A small greasy patch surrounded by charged and polar groups poses an awkward chemical problem: a binder has to cover the patch without stripping water from neighbouring groups that it cannot pair with. The site here, on the anti-sigma F factor antagonist, is of that kind. A helix offers an alanine and a phenylalanine, with a histidine, lysines and an acidic loop nearby.

The target sequence is: MQIDFEMTDEILIASLNGELDHHTGAVIREEIDKTIDAFHSRHLIFNFEKVSFMDSSGIGVIMGRYNKITQLGGKLLITGCNEYIDRILDMSGIYTIAVRMTTLEEAIEKMKTETSEEEVEGSDR

The starting binder is a nanobody (VHH): EVQLVESGGGLVQAGESLRLSCAASGSISSDYDAGWYRQPPGKQREGVAAIGSDGETYYAESVKGRFAISKANAKNTVYLQMNSLRPEDTAVYYCKVWQDRGSYWGQGTQVTVSS

In silico complex, binder last:
Amino acid sequence: MQIDFEMTDEILIASLNGELDHHTGAVIREEIDKTIDAFHSRHLIFNFEKVSFMDSSGIGVIMGRYNKITQLGGKLLITGCNEYIDRILDMSGIYTIAVRMTTLEEAIEKMKTETSEEEVEGSDR
Amino acid sequence: EVQLVESGGGLVQAGESLRLSCAASGSISSDYDAGWYRQPPGKQREGVAAIGSDGETYYAESVKGRFAISKANAKNTVYLQMNSLRPEDTAVYYCKVWQDRGSYWGQGTQVTVSS
Repeated sequence: MQIDFEMTDEILIASLNGELDHHTGAVIREEIDKTIDAFHSRHLIFNFEKVSFMDSSGIGVIMGRYNKITQLGGKLLITGCNEYIDRILDMSGIYTIAVRMTTLEEAIEKMKTETSEEEVEGSDR
Repeated sequence: EVQLVESGGGLVQAGESLRLSCAASGSISSDYDAGWYRQPPGKQREGVAAIGSDGETYYAESVKGRFAISKANAKNTVYLQMNSLRPEDTAVYYCKVWQDRGSYWGQGTQVTVSS
């Protein structure tokens, strides 16, 4: 399992490559949480385009990151799932808490619109 | 109030190194987190490296092993050592500091890497 991070202002994009299971879940949790803290990310996008397999441990990873992001006042988006993983996430109820997006580009654009709306009230300079 | 001034940018050839500095002034304490961001031409600003108040460092995948962030708390200065520079590292580089409930940006310094 490999994670590539991309950071924009307040948005962390975690692109996962491989299998999200009991063996990989703990490292993935730790790396995502540390990166959120280091860049003070408020929103998280999971990019599952290259995720080939996921078991119930993957649900826990997603739920834990949802709880963390919600405490920071942000949103969790999920994109790029193949049909198998999409069904697992749907049946487990993940799409009741995370926003399903078809592509990473759409997810980024959605978060830019919402972040820009909030920035009118805050300082970024 | 915190003010940040970046320096050390310039024009270099691929494979060369640059060291960026970010001097913080004003009501800055040793308890800040800091980061470097860059904005390539025609693209959005992206995170490059961060260092926590505890000194732990984090990097974007594209710069791991080439860039190193550090800070000198006695000087309230954050550094970015950029080695093995590539043309795709060309960007305006910004320093960012998080302190208390606020964050602060510098004005940026241009780094241009020619092939």

Residues are numbered sequentially along each chain, not by an antibody scheme. All structures and effects on binding here are a model's plausible guesses, not measurements.

At the start, the binder's Ala50 and Tyr58, both in CDR2, lie against the target helix that carries Lys34, Ala38 and Phe39. Its Asp33 in CDR1 and Trp98 in CDR3 meet target His40 just past that helix, while Lys96 in CDR3 pairs with target Asp9 in the acidic loop. The framework takes part too: binder Gly47 hydrogen-bonds to target Met7, backbone to backbone, and binder Gln44 reaches target Thr8 and Lys112. Each step alters the best design so far, called the baseline, and is judged against it.

Would D33W in CDR1, together with Y104R in CDR3, strengthen the binder's grip? No, the predicted grip is far weaker. Binder Asp33 rests against target His40 and hydrogen-bonds to it, whereas Tyr104 has no lasting contact with the target. The variant cannot be placed reliably on the site. Swapping a small hydrogen-bond acceptor for a bulky indole is the likelier cause, but the two changes are not tested separately.

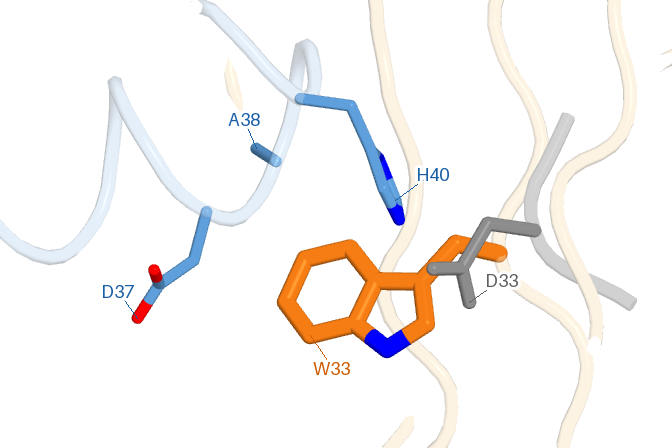
The D33W change is shown near target Asp37, Ala38 and His40, with the old side chain gray, the new one orange and the target's residues blue. The close-ups each come from a single predicted structure, whose polar contacts are dashed; the text counts only contacts that most of the models share.

How should the W98T variant rank against the baseline? Far below it, by prediction. The binder's Trp98 spreads its rings over target Phe39 and His40, and with threonine there is no convincing model of the complex. A short, branched side chain probably cannot reach across the same surface.

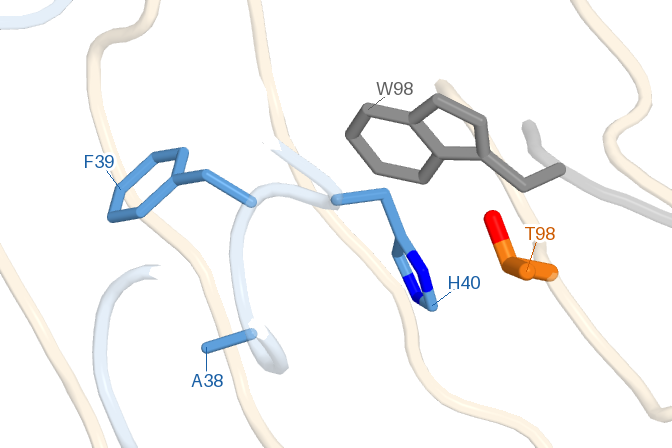
The W98T change is shown with target Ala38, Phe39 and His40.

Does binding get worse or better with A50Q in CDR2? Much worse, the model predicts. Binder Ala50 sets its methyl group against target Ala38 and Phe39, while the glutamine variant finds no dependable binding position. A longer, polar side chain would plausibly crowd this close, nonpolar contact.

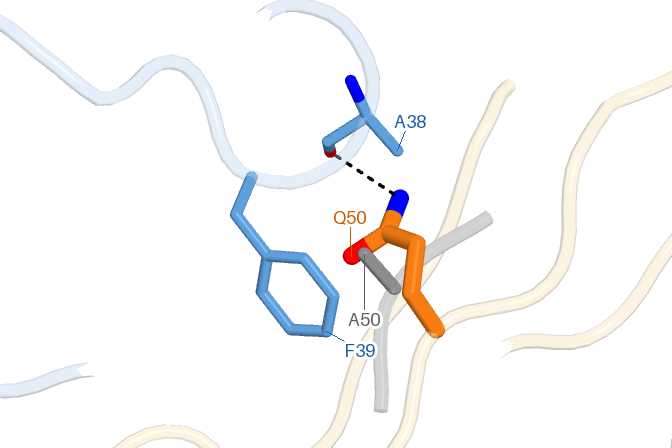
The A50Q change is shown with target Ala38 and Phe39.

Does A50Y make the nanobody bind better? No, it is expected to bind far worse. Tyrosine could in principle stack on target Phe39, but alanine's fit against the helix gives way to a complex too uncertain to interpret. Lack of room is a reasonable inference, since a ring helps only where it fits.

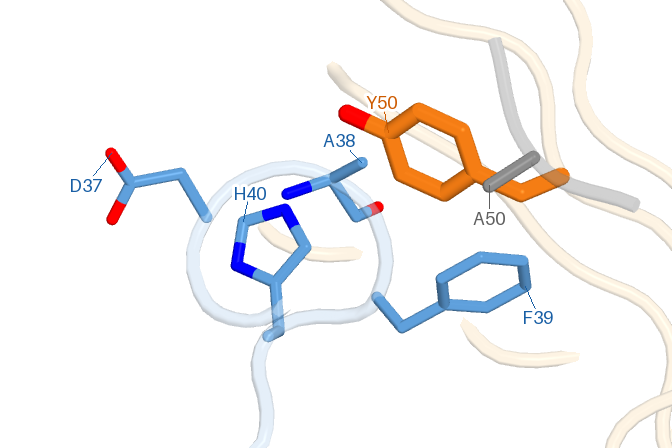
The A50Y change is shown with target Asp37, Ala38, Phe39 and His40.

Would S29T in CDR1 tighten the hold on the target? No, predicted binding stays roughly where it was. Neither serine nor threonine at this binder position keeps in touch with the target, so the added methyl group apparently has nothing to act on. The starting design remains the baseline.

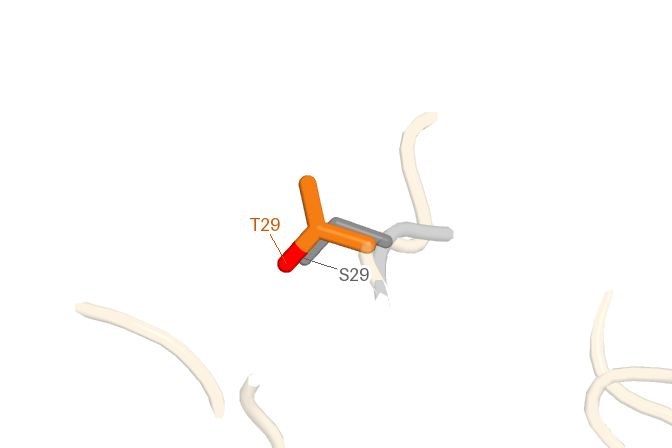
The S29T change is shown, with no target residue close enough to draw.

Where should Y58L, in CDR2, stand relative to the baseline? Above it in predicted binding, and the change is carried forward. Binder Tyr58 lies against target Lys34 and Ala38, and leucine keeps both while adding Thr35 and Phe39. Its branched shape may follow the helix surface better than a flat ring does.

Elsewhere, binder Glu56 loses its salt bridge to target Lys34, and binder Glu61 is no longer close to the like charge of target Asp4. Relief of that repulsion could share in the gain.

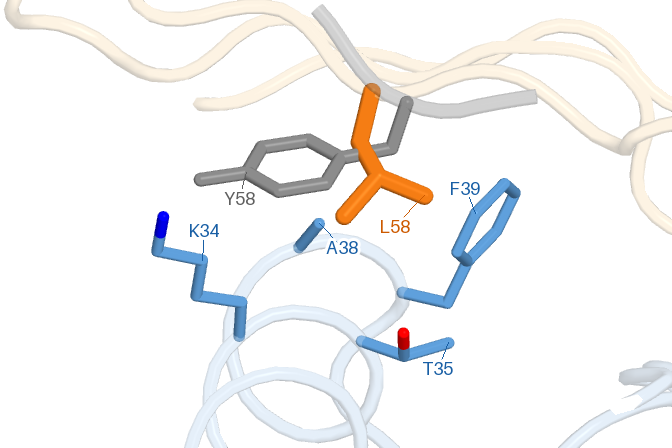
The Y58L change is shown with target Lys34, Thr35, Ala38 and Phe39.

Is binding worse or better with D33N? Far worse, according to the prediction. The binder's aspartate hydrogen-bonds to target His40, but with asparagine no trustworthy arrangement emerges. The two side chains are nearly the same size, which suggests that the negative charge, or the way a carboxylate accepts hydrogen bonds, matters beside this histidine.

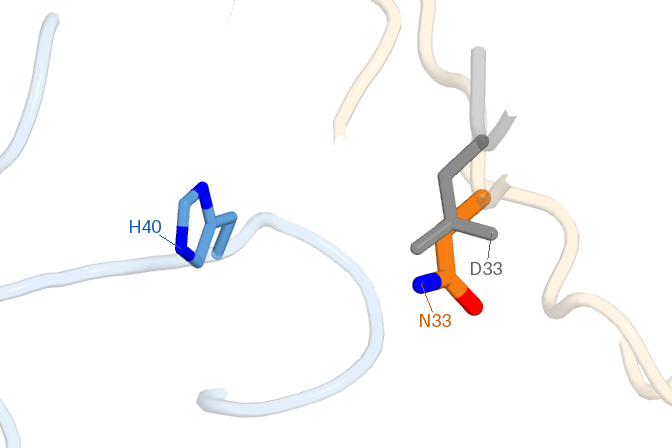
The D33N change is shown with target His40.

Do D33H and the CDR3 change G102A together improve binding? No, computed binding falls sharply. Binder Gly102 has no regular partner on the target, while replacing Asp33 again removes the carboxylate that meets target His40. The new contacts cannot be read with confidence. The result fits that of D33N, although an effect of alanine on the shape of CDR3 cannot be excluded.

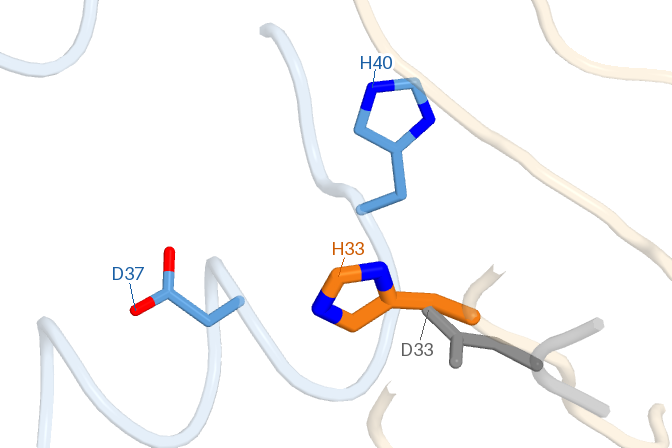
The D33H change is shown with target Asp37 and His40.

Would A50D give the binder a firmer grip? No, it greatly weakens the modelled grip, and the binder has no well-defined place on the target. Aspartate is fairly small, but it brings a charge to where alanine touches target Ala38 and Phe39. Burying a carboxylate against those nonpolar side chains is probably costly.

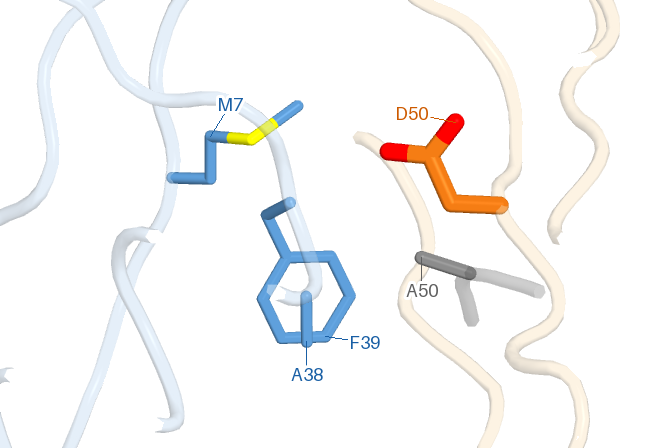
The A50D change is shown with target Met7, Ala38 and Phe39.

How should G52Q, in CDR2, rank against the baseline? Higher, by prediction, so Gln52 joins Leu58 in the baseline. The binder's glycine makes no consistent contact, whereas glutamine reaches target Ala38. Binder Gln44 meanwhile loses its hydrogen bond to target Lys112. The added packing may help, though replacing a flexible glycine could also steady CDR2.

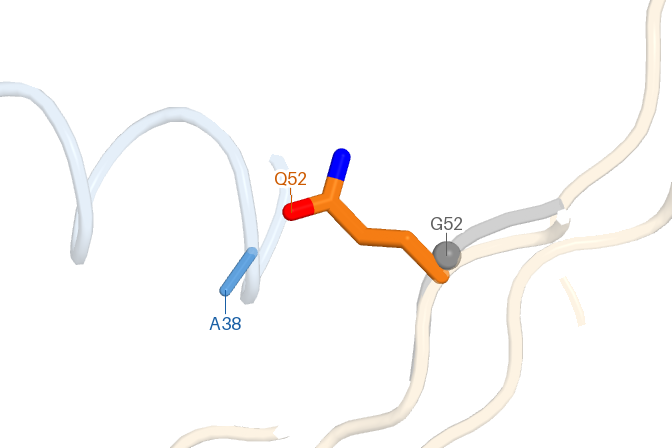
The G52Q change is shown with target Ala38.

Does Q52M leave binding worse or better? Worse, the model suggests. Methionine keeps the contact with target Ala38 and extends to Asp37, but the binder shifts on the site. Its Glu56 regains the salt bridge to target Lys34, while its Leu58 comes away from target Phe39. That lost nonpolar contact may outweigh the additions, so a change needs judging across the whole interface.

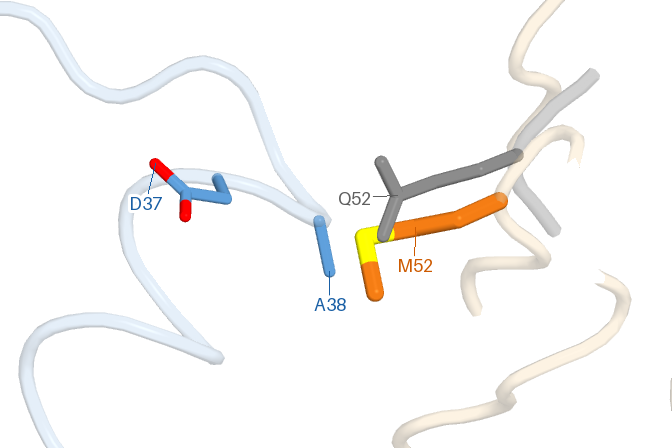
The Q52M change is shown with target Asp37 and Ala38.

Does W98H make the binder hold the target better? No, it is predicted to bind worse. Histidine stays against target His40 and adds a hydrogen bond to it, but gives up tryptophan's contact with Phe39. The binder moves, its Tyr37 and Lys96 hydrogen-bond to the backbone of target Phe39, and its Arg45 replaces Lys96 as the salt-bridge partner of target Asp9. These polar gains seem not to repay the loss of the larger ring.

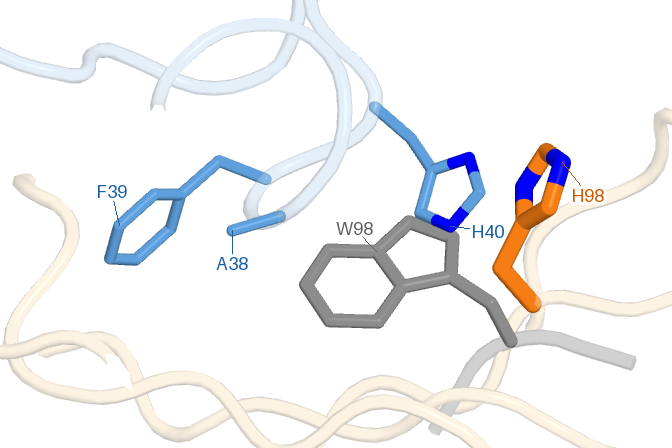
The W98H change is shown with target Ala38, Phe39 and His40.

Would W98Y strengthen the interaction? No, the computed interaction is much weaker. Tyrosine also touches target His40 without covering Phe39, and the binder again settles differently, with its Tyr37 hydrogen-bonded to the Phe39 backbone. Being aromatic appears insufficient here, and the breadth of tryptophan's fused rings is probably what counts.

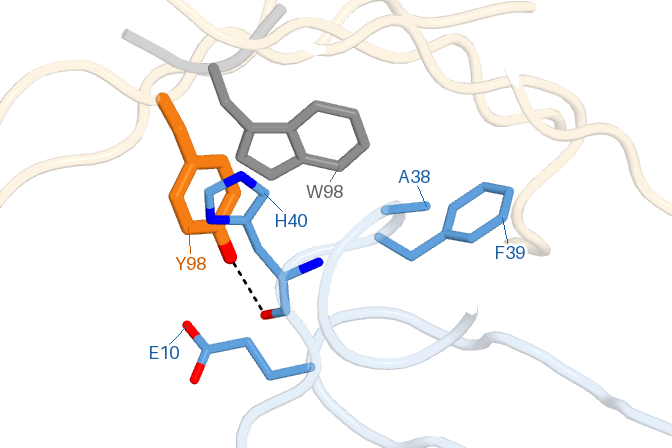
The W98Y change is shown with target Glu10, Ala38, Phe39 and His40.

Where does a variant with K96R and G102S, both in CDR3, rank against the baseline? Above it in the prediction, and both changes are kept. Binder Lys96 forms a salt bridge with target Asp9. Arginine instead hydrogen-bonds to the Asp9 backbone and pairs with target Glu10, while binder Arg45 takes up the Asp9 charge.

Arginine's broad guanidinium group can donate hydrogen bonds in several directions, which plausibly suits this acidic loop. Binder position 102 has no stable target contact before or after, but the serine may contribute indirectly, so the gain belongs to the pair.

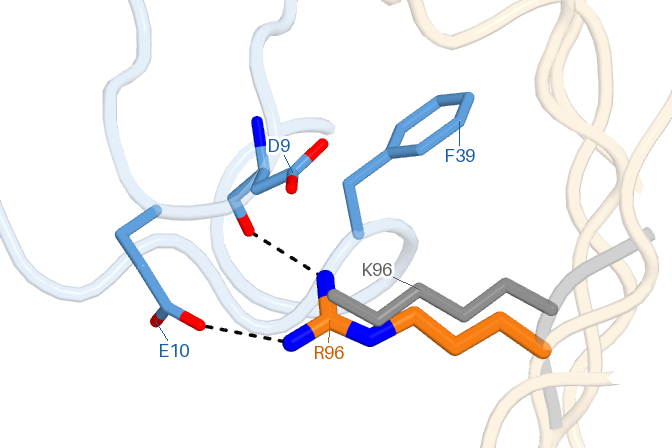
The K96R change is shown with target Asp9, Glu10 and Phe39.

Does binding get worse or better with Q52N? Most likely neither, by the model's estimate, and the baseline keeps Gln52. The shorter asparagine no longer maintains contact with target Ala38, at no evident cost. That contact alone therefore does not explain the results at this position, and the earlier gain may owe something to replacing glycine with a polar residue.

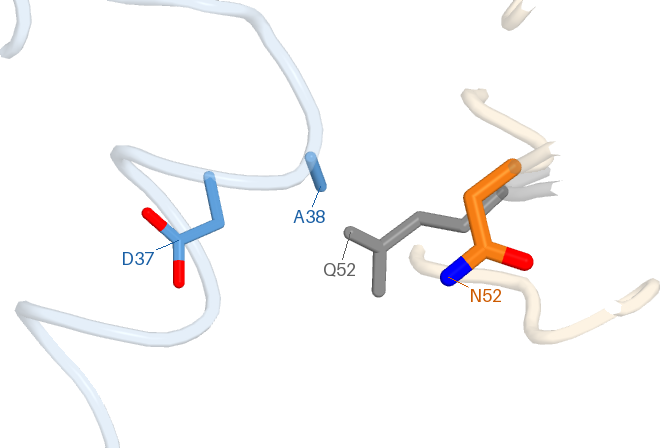
The Q52N change is shown with target Asp37 and Ala38.

Does A50F improve binding to the target? No, predicted binding is far poorer. Binder Ala50 fits against target Ala38 and Phe39, but the phenylalanine variant yields no credible bound arrangement. Since phenylalanine is nonpolar too, size is the likely obstacle, as it seems to be with tyrosine.

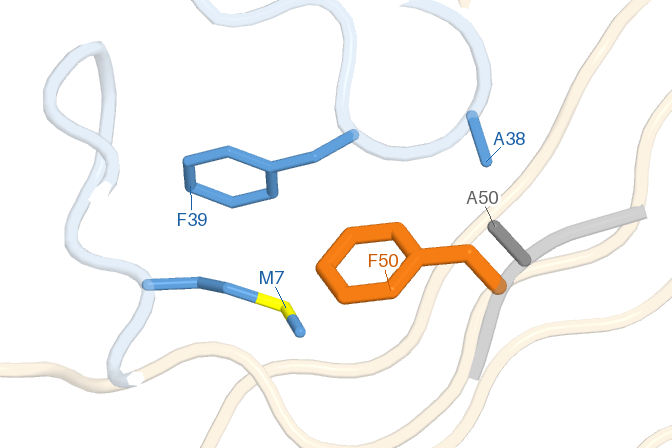
The A50F change is shown with target Met7, Ala38 and Phe39.

Would R96K combined with W98Q strengthen the grip? No, the expected grip is far weaker. Lysine only grazes target Asp9, Phe39 and His40, without arginine's bonds to the acidic loop, and glutamine retains His40 but loses tryptophan's contact with Phe39. Binder Trp105 also leaves target Asp9, while binder Tyr37 gains a hydrogen bond to the Phe39 backbone. Both changes may hurt, and their shares cannot be separated.

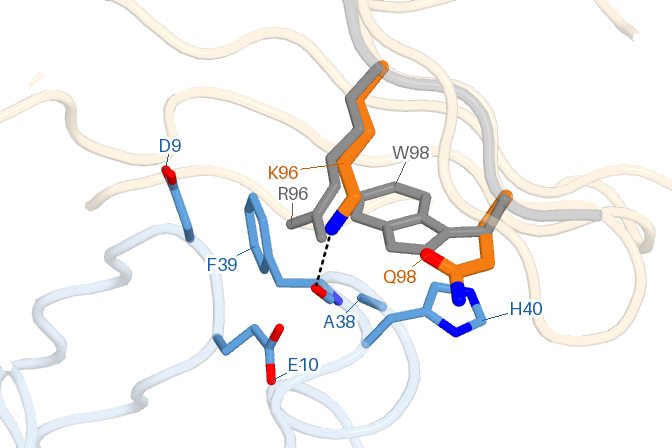
The R96K and W98Q changes are shown with target Asp9, Glu10, Ala38, Phe39 and His40.

The best design overall carries Y58L, G52Q, K96R and G102S. It is predicted to bind far better than the starting nanobody, and its interface is modelled with confidence.

Its sequence is: EVQLVESGGGLVQAGESLRLSCAASGSISSDYDAGWYRQPPGKQREGVAAIQSDGETLYAESVKGRFAISKANAKNTVYLQMNSLRPEDTAVYYCRVWQDRSSYWGQGTQVTVSS

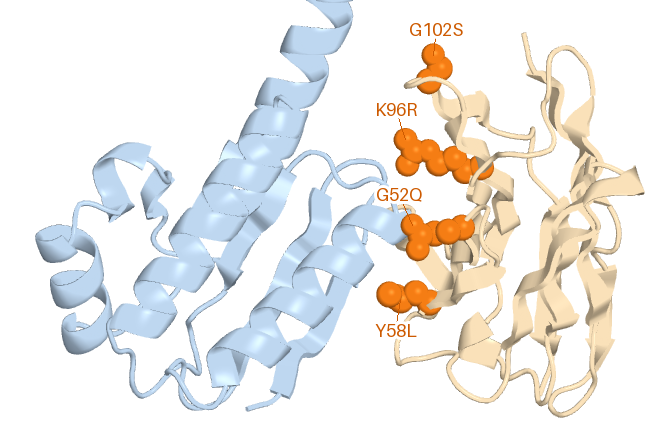
The whole final complex is shown with the target pale blue, the binder pale orange and the side chains that differ from the start as orange spheres.

For this target, the predictions favor a binder that fits closely around Ala38, Phe39 and His40. On the binder, that means a tiny alanine at position 50, a branched nonpolar leucine at 58, a broad tryptophan at 98 and an aspartate at 33 to meet the histidine. An amide side chain, glutamine or asparagine, suits position 52. Toward the target's Asp9 and Glu10, they favor positive charge from binder Arg45 and Arg96, with the latter tested only alongside Ser102. The framework supports this arrangement, with Tyr37 against target Phe39, Trp105 against Asp9, Gly47 bonded to the Met7 backbone and Gln44 once more bonded to Lys112.

The predictions argue against bulk or charge at binder position 50, removing the carboxylate at 33, methionine at 52, and smaller side chains at 98, even aromatic ones. In these models, new polar contacts do not make up for lost packing against the target's Phe39.